Engineer: The target is a carrier domain-containing protein from an unclassified Richelia.

Target sequence: MFHLDKNKKSQYNNQLNSFSRYSRPSLSNSYAAPTNDLEKQITEIWQEVLGIAEIGIYDNFYELGGDSLSATRLVSRLRTKFPVDLPLRELLSEAMIPAKQAEMLEQILLSKIEELSEEEVAVLLFSSDQNN

Starting binder sequence: MKKLSKEERELFRAGKEILKDLIKGKKPRKPTKEEKKAVLAIIFILAIKDGLYPLFKELWEKIKKQ

This is the structural model for those sequences.
């Protein structure tokens, strides 16, 4: 039969993260899994920054052992992944919880969709003259 | 510049609403073939302008399945 080990080469999770992950610590809040794509991607970034295997969407960054240095890395990774204007003051003061960060990103993305003009998409809509 | 027809503007609006529902985690109504094209055009422009293709790739897969 096949060596399935070759197919597991989503070595994509390999990134050094997989070799030194800590279990999620006991927190005052229950674990809550991501419920949408934004929450999923944000918790993945938290896992990378904190080195923790499971991050709940209501977990507090500092209760998980985050500090000023790791918070800076978190913001940098978030801005790289989502190249939008994240409001730094609100992020650092209130939103060190994945669900809150997802909520902020959602609002920014919705605003970007509303800002699209007909001209920006007209070329593609007119190119649909391909008459599928 | 070329102005959109009434039908094209309606497709553009429908595409925006479908995409907004997907971002909110809502299940949109089943789109027509033309509405799918509108959503894809919007996703493409957003990916180019803002570099948000990783998120929108997942949304695109959901649209393709319908």
């Amino acid at each position: 039969m096949f060596h399935l080990d070759k197919n597991k080469k989503s070595q994509y999770n390999n990134q050094l993260n997989s070799f030194s992950r800590y279990s999620r610590p006991s927190l005052s809040n229950s674990y809550a899994a991501p419920t949408n794509d934004l929450e999923k991607q944000i918790t993945e970034i938290w896992q990378e920054v904190l080195g923790i295997a499971e991050i709940g969407i209501y977990d507090n960054f500092y209760e998980l052992g985050g500090d000023s240095l790791s918070a800076t890395r978190l913001v940098s990774r978030l801005r790289t992944k989502f190249p939008v204007d994240l409001p730094l003051r609100e992020l650092l003061s209130e939103a060190m919880i994945p669900a809150k960060q997802a909520e902020m990103l959602e609002q920014i993305l919705l605003s970007k969709i509303e800002e699209l003009s007909e001209e920006e998409v007209a070329v593609l809509l007119f190119s649909s003259d391909q008459n599928n | 510049m070329k102005k959109l027809s009434k039908e094209e503007r309606e497709l553009f609006r429908a595409g925006k609403e479908i995409l907004k529902d997907l971002i909110k985690g809502k299940k949109p109504r089943k789109p027509t073939k033309e509405e799918k094209k509108a959503v894809l055009a919007i996703i493409f422009i957003l990916a180019i302008k803002d570099g948000l293709y990783p998120l929108f790739k997942e949304l695109w897969e959901k649209i393709k399945k319908q």

Analyst: All structures and binding effects here are computational predictions, not laboratory measurements.

Engineer: Is binding gained or reduced with I23S/I45Q in the binder?

Analyst: Greatly reduced, the predictions say. In the parent sequence, Ile23 in helix 1 rests against target Leu109, and Ile45 in helix 2 against target Glu120, Val121 and Leu124. The variant has no reliably modelled binding position. Polar replacements probably cover these largely hydrophobic surfaces poorly, though either mutation could be responsible.

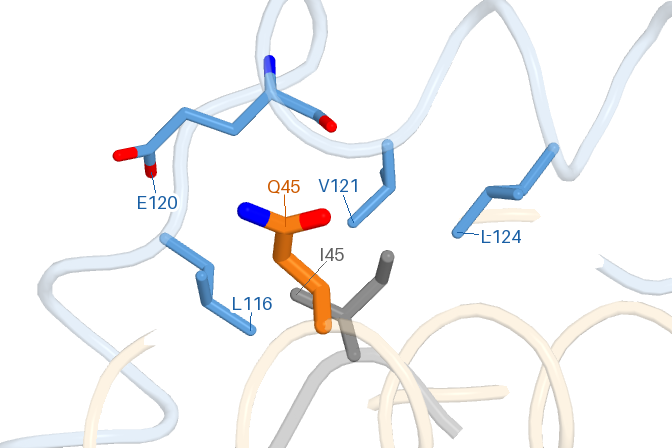
I45Q beside target Leu116, Glu120, Val121 and Leu124, with the old side chain gray, the new one orange and target residues blue. Only one of the repeated predictions is pictured each time, with dashes for its possible hydrogen bonds; the discussion ignores those that don't recur across predictions.

Engineer: Is F44A favourable for binding the target?

Analyst: It is predicted to be neutral. Binder Phe44, in helix 2, lies against target Leu124, which alanine only grazes. The ring seems dispensable, perhaps because binder Ala41 and Ile45 also meet that leucine. The parent sequence stays.

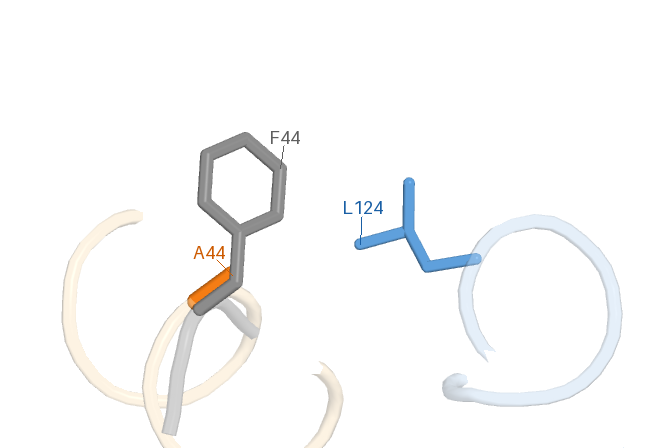
F44A with target Leu124.

Engineer: Does K16R/L46D gain or lose affinity compared with the parent sequence?

Analyst: It loses a great deal of predicted affinity. Binder Lys16, in helix 1, contacts target Ile113, while Leu46, in helix 2, contacts target Lys112 and Leu116. The variant yields no trustworthy complex. Arginine retains the charge, so burying aspartate beside a leucine is the likelier problem, but neither mutation is isolated.

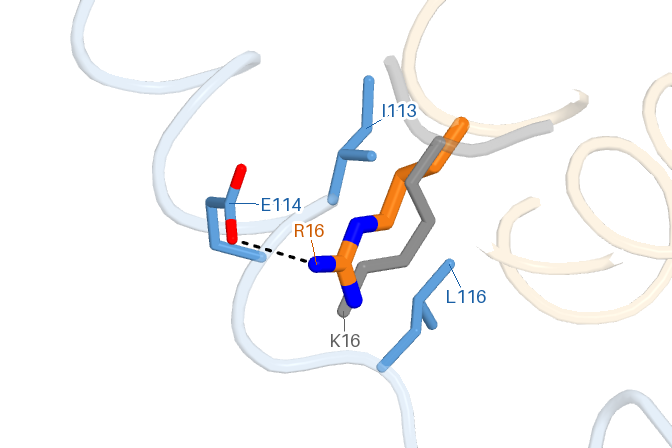
K16R with target Ile113, Glu114 and Leu116.

Engineer: Is the effect of A41I on affinity positive, negative or null?

Analyst: Null, as modelled. The larger helix 2 side chain trades target Leu124 for Leu125. Binder Lys16 gains a hydrogen bond to the backbone of target Leu116, while binder Ile45 and Lys49 stop packing against target Glu120. The extra bulk appears to redistribute contacts without benefit, and it is not kept.

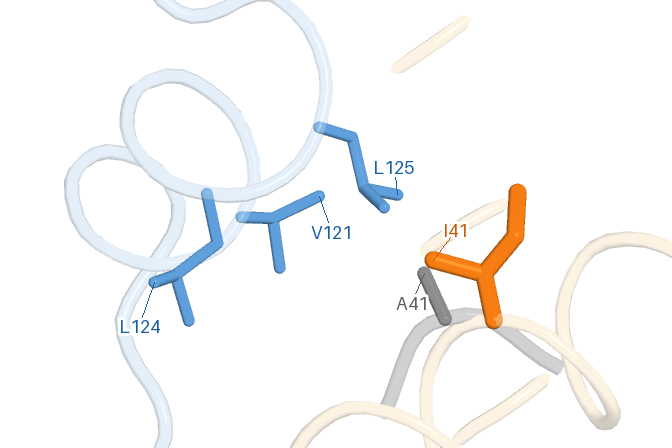
A41I with target Val121, Leu124 and Leu125.

Engineer: Is binding preserved, improved or reduced following K37Q?

Analyst: Predicted binding is preserved. Neither lysine nor glutamine at this helix 2 position touches the target consistently, which may explain why the charge matters little. The hydrogen bond from binder Lys16 to target Leu116 appears again without an advantage. Lys37 stays.

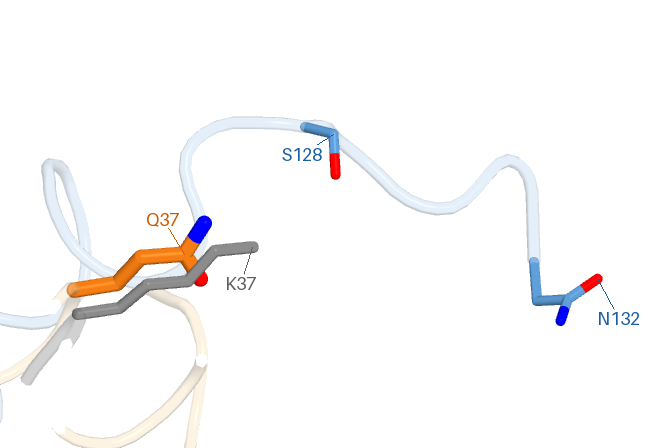
K37Q with target Ser128 and Asn132.

Engineer: Is binding gained or reduced with K2I/L4W?

Analyst: Neither; it is predicted to be about unchanged. In the binder's opening loop, Lys2 touches target Phe126, whereas isoleucine meets Glu119 and Ala122. Binder Leu4 spans target Glu118, Ala122, Leu125 and Phe126; tryptophan keeps Glu118 and exchanges the others for Val121. Losing Phe126 at both positions may offset the new packing. Neither mutation is kept.

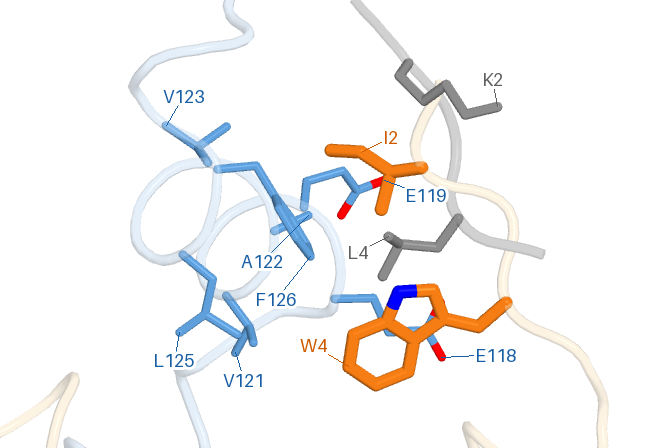
L4W/K2I with target Glu118, Glu119, Val121, Ala122, Val123, Leu125 and Phe126.

Engineer: Would R9K be a favourable change?

Analyst: Neither favourable nor harmful, by prediction. Both side chains reach from helix 1 to target Glu118. Each is long and positively charged, which plausibly suits that acidic neighbour equally well. Arg9 remains.

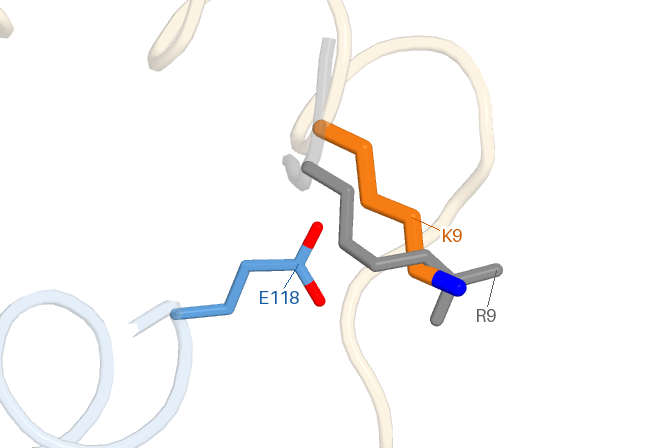
R9K with target Glu118.

Engineer: Explain whether D50Y gains or loses affinity.

Analyst: It gains predicted affinity and becomes the parent sequence. Binder Asp50, in helix 2, forms a salt bridge with target Lys112. Tyrosine gives that up but still lies against the lysine and also reaches target Val84. Nearby, binder Leu52 shifts from target Pro83 to Val84, and Lys16 bonds to the target Leu116 backbone. Those changes also occur in neutral variants, so the likelier explanation is that a ring covering nonpolar surface outweighs the lost charge pair.

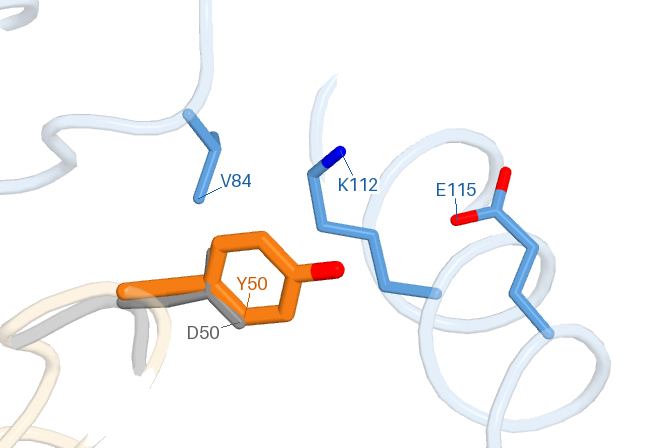
D50Y with target Val84, Lys112 and Glu115.

Engineer: Is the effect of L4F/L59Y positive, negative or null?

Analyst: Positive for predicted affinity, so both enter the parent sequence. Binder Leu4 at this stage contacts target Glu118 and Ala122, and phenylalanine adds Phe126. In helix 3, Leu59 only brushes target Asp37, while tyrosine settles against it. Binder Leu55 also reaches target Phe82, and binder Lys16 bonds to the backbone of target Ile113. The rings may extend coverage at both ends of the interface, but their contributions cannot be separated.

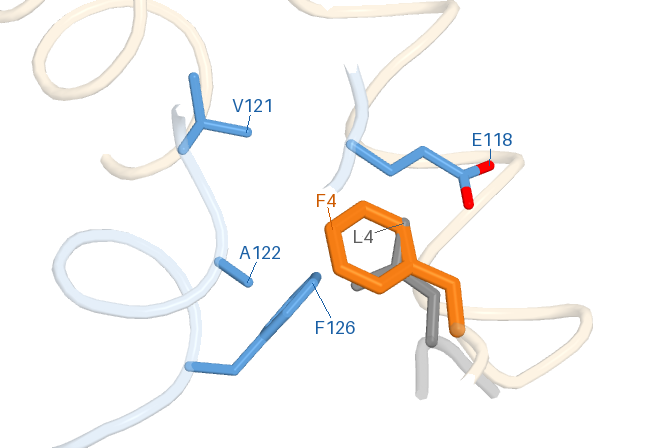
L4F with target Glu118, Val121, Ala122 and Phe126.

Engineer: Is binding preserved, improved or reduced following K16Y/K20R?

Analyst: Sharply reduced in the prediction. Binder Lys16 donates hydrogen bonds to the backbone of target Ile113 and Leu116. Tyrosine still touches Ile113 but bonds to Glu114 instead. Binder Lys20, also in helix 1, contacts target Leu110 and Ile113 and forms a salt bridge with Glu114; arginine retains only Leu110. Binder Phe12 loses target Leu116 and Glu118 too. A new salt bridge from binder Lys24 to target Glu106 apparently cannot compensate.

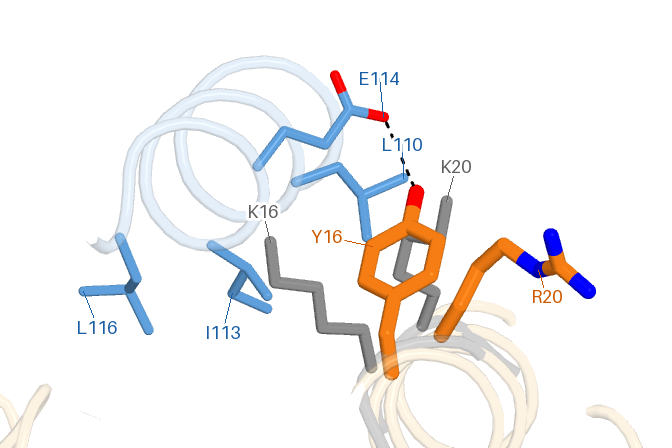
K16Y/K20R with target Leu110, Ile113, Glu114 and Leu116.

Engineer: Is binding gained or reduced with E8I/K16F?

Analyst: Predicted binding is much reduced. Binder position 8, in helix 1, touches target Phe126 either way. Binder Phe16 contacts target Ile113, Leu116, Glu118 and Val121 but cannot make lysine's hydrogen bonds. Binder Phe12 shifts from target Leu116 and Ser117 toward Ala122 and Leu125, and binder Phe4 loses target Glu118. I infer that the new ring removes a polar anchor and displaces its neighbours, although E8I may contribute.

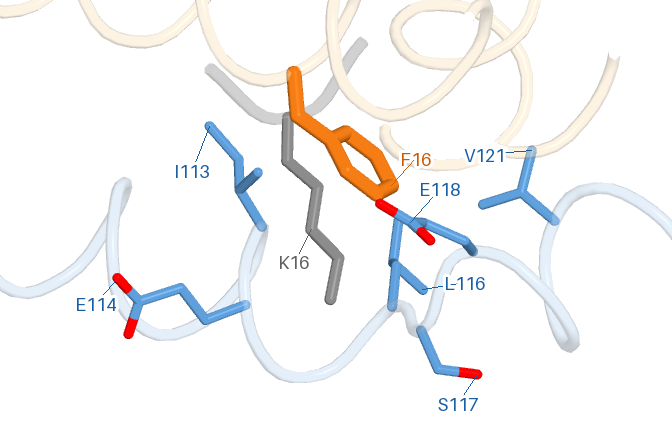
K16F with target Ile113, Glu114, Leu116, Ser117, Glu118 and Val121.

Engineer: Is K2P favourable for binding?

Analyst: It is computed to be neutral. Binder Lys2 has no lasting target contact in the parent sequence. Proline touches target Gln130, near the chain's end, but this peripheral contact seems to add little. Lys2 stays.

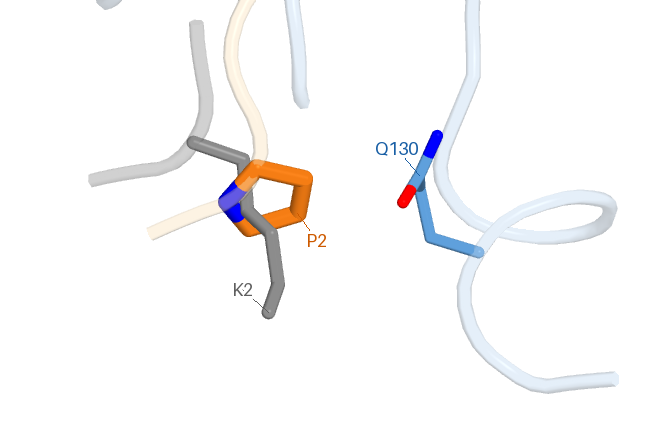
K2P with target Gln130.

Engineer: Does I45L/K49E gain or lose affinity against the parent sequence?

Analyst: It suffers a large predicted loss. Binder Leu45 keeps isoleucine's contacts with target Val121 and Leu124 and adds Glu120. Along the same helix, Lys49 forms a salt bridge with target Glu120, whereas glutamate sets like charges together. Binder Lys16 also loses its bond to target Ile113. Repulsion is the most plausible cause, though leucine's different shape could matter.

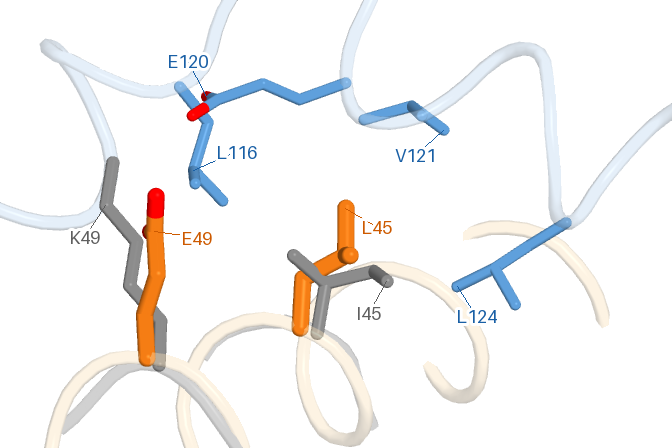
I45L/K49E with target Leu116, Glu120, Val121 and Leu124.

Engineer: What is the effect of K3E/I23V: positive, negative or null?

Analyst: Positive, according to the predictions, and both join the parent sequence. Binder position 3, in the opening loop, has no stable contact before or after. Binder Ile23 meets target Glu106 and Leu109, and valine adds Leu110. Binder Phe4, Tyr50 and Leu55 pick up target Glu119, Val84 and Gln41, respectively. A smaller side chain that is still hydrophobic may let helix 1 seat better, but I cannot exclude a role for K3E.

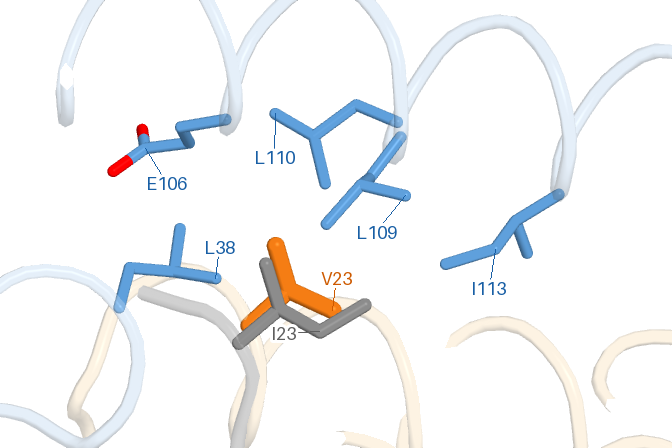
I23V with target Leu38, Glu106, Leu109, Leu110 and Ile113.

Engineer: Is binding preserved, improved or reduced following P54E?

Analyst: Preserved, as modelled. Binder Pro54, in helix 3, touches target Lys81. Glutamate keeps that contact and adds a salt bridge, perhaps worth little because water competes for both charges. Pro54 is retained.

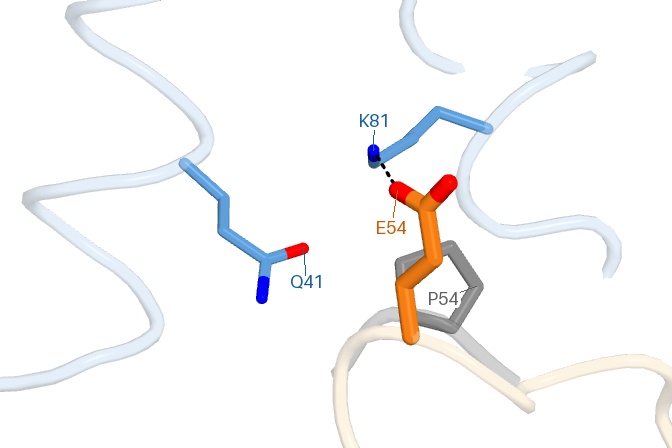
P54E with target Gln41 and Lys81.

Engineer: Is binding gained or reduced with K2P/R9K?

Analyst: Neither; predicted binding is about the same. Binder position 2 makes no persistent contact as lysine or proline, and Lys9 meets target Glu118 just as arginine does. This matches their separate outcomes, and neither is kept.

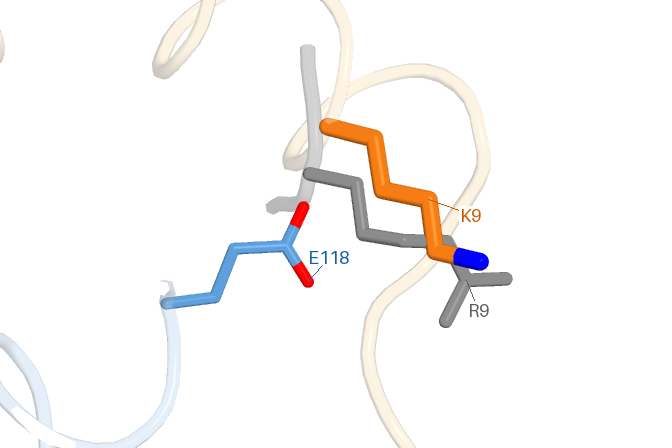
R9K with target Glu118.

Engineer: Which design is best overall?

Analyst: The one carrying K3E/L4F/I23V/D50Y/L59Y. It is predicted to bind far better than the starting binder, with a confidently modelled interface.

Final sequence: MKEFSKEERELFRAGKEILKDLVKGKKPRKPTKEEKKAVLAIIFILAIKYGLYPLFKEYWEKIKKQ

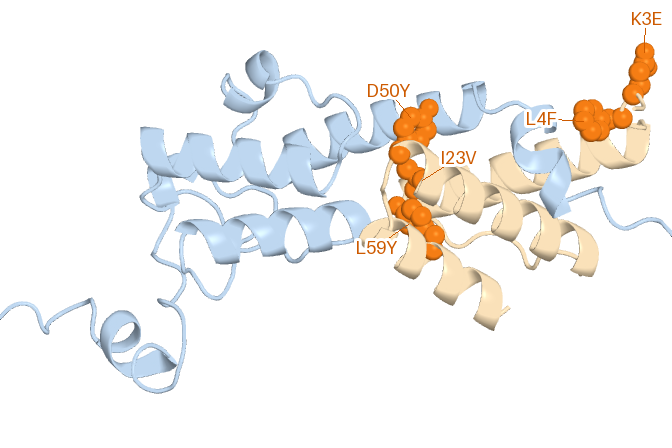
The whole final complex, with the target pale blue, the binder pale orange and side chains that differ from the start as orange spheres.

Engineer: What does this target want from a binder?

Analyst: The predictions favor hydrophobic coverage of target Leu109, Leu110, Ile113, Leu116, Val121 and Leu124, supplied by binder Phe12, Leu19, Val23, Ile42, Ile45 and Leu46. Around that core, they favor aromatic rings: binder Tyr50 against target Val84 and Lys112, the clearest single gain, and, as a pair, binder Phe4 by target Phe126 and binder Tyr59 by target Asp37.

They also favor keeping binder Lys16 for hydrogen bonds to the target backbone around Leu116, and binder Lys20 and Lys49 for salt bridges with target Glu114 and Glu120. Binder positions 2, 9, 37, 41, 44 and 54 tolerate the replacements tried, so an extra contact does not guarantee a gain.

The changes to avoid, inferred from paired mutations, are polar or charged side chains at binder positions 23, 45 and 46, a ring in place of binder Lys16, and a negative charge facing target Glu120.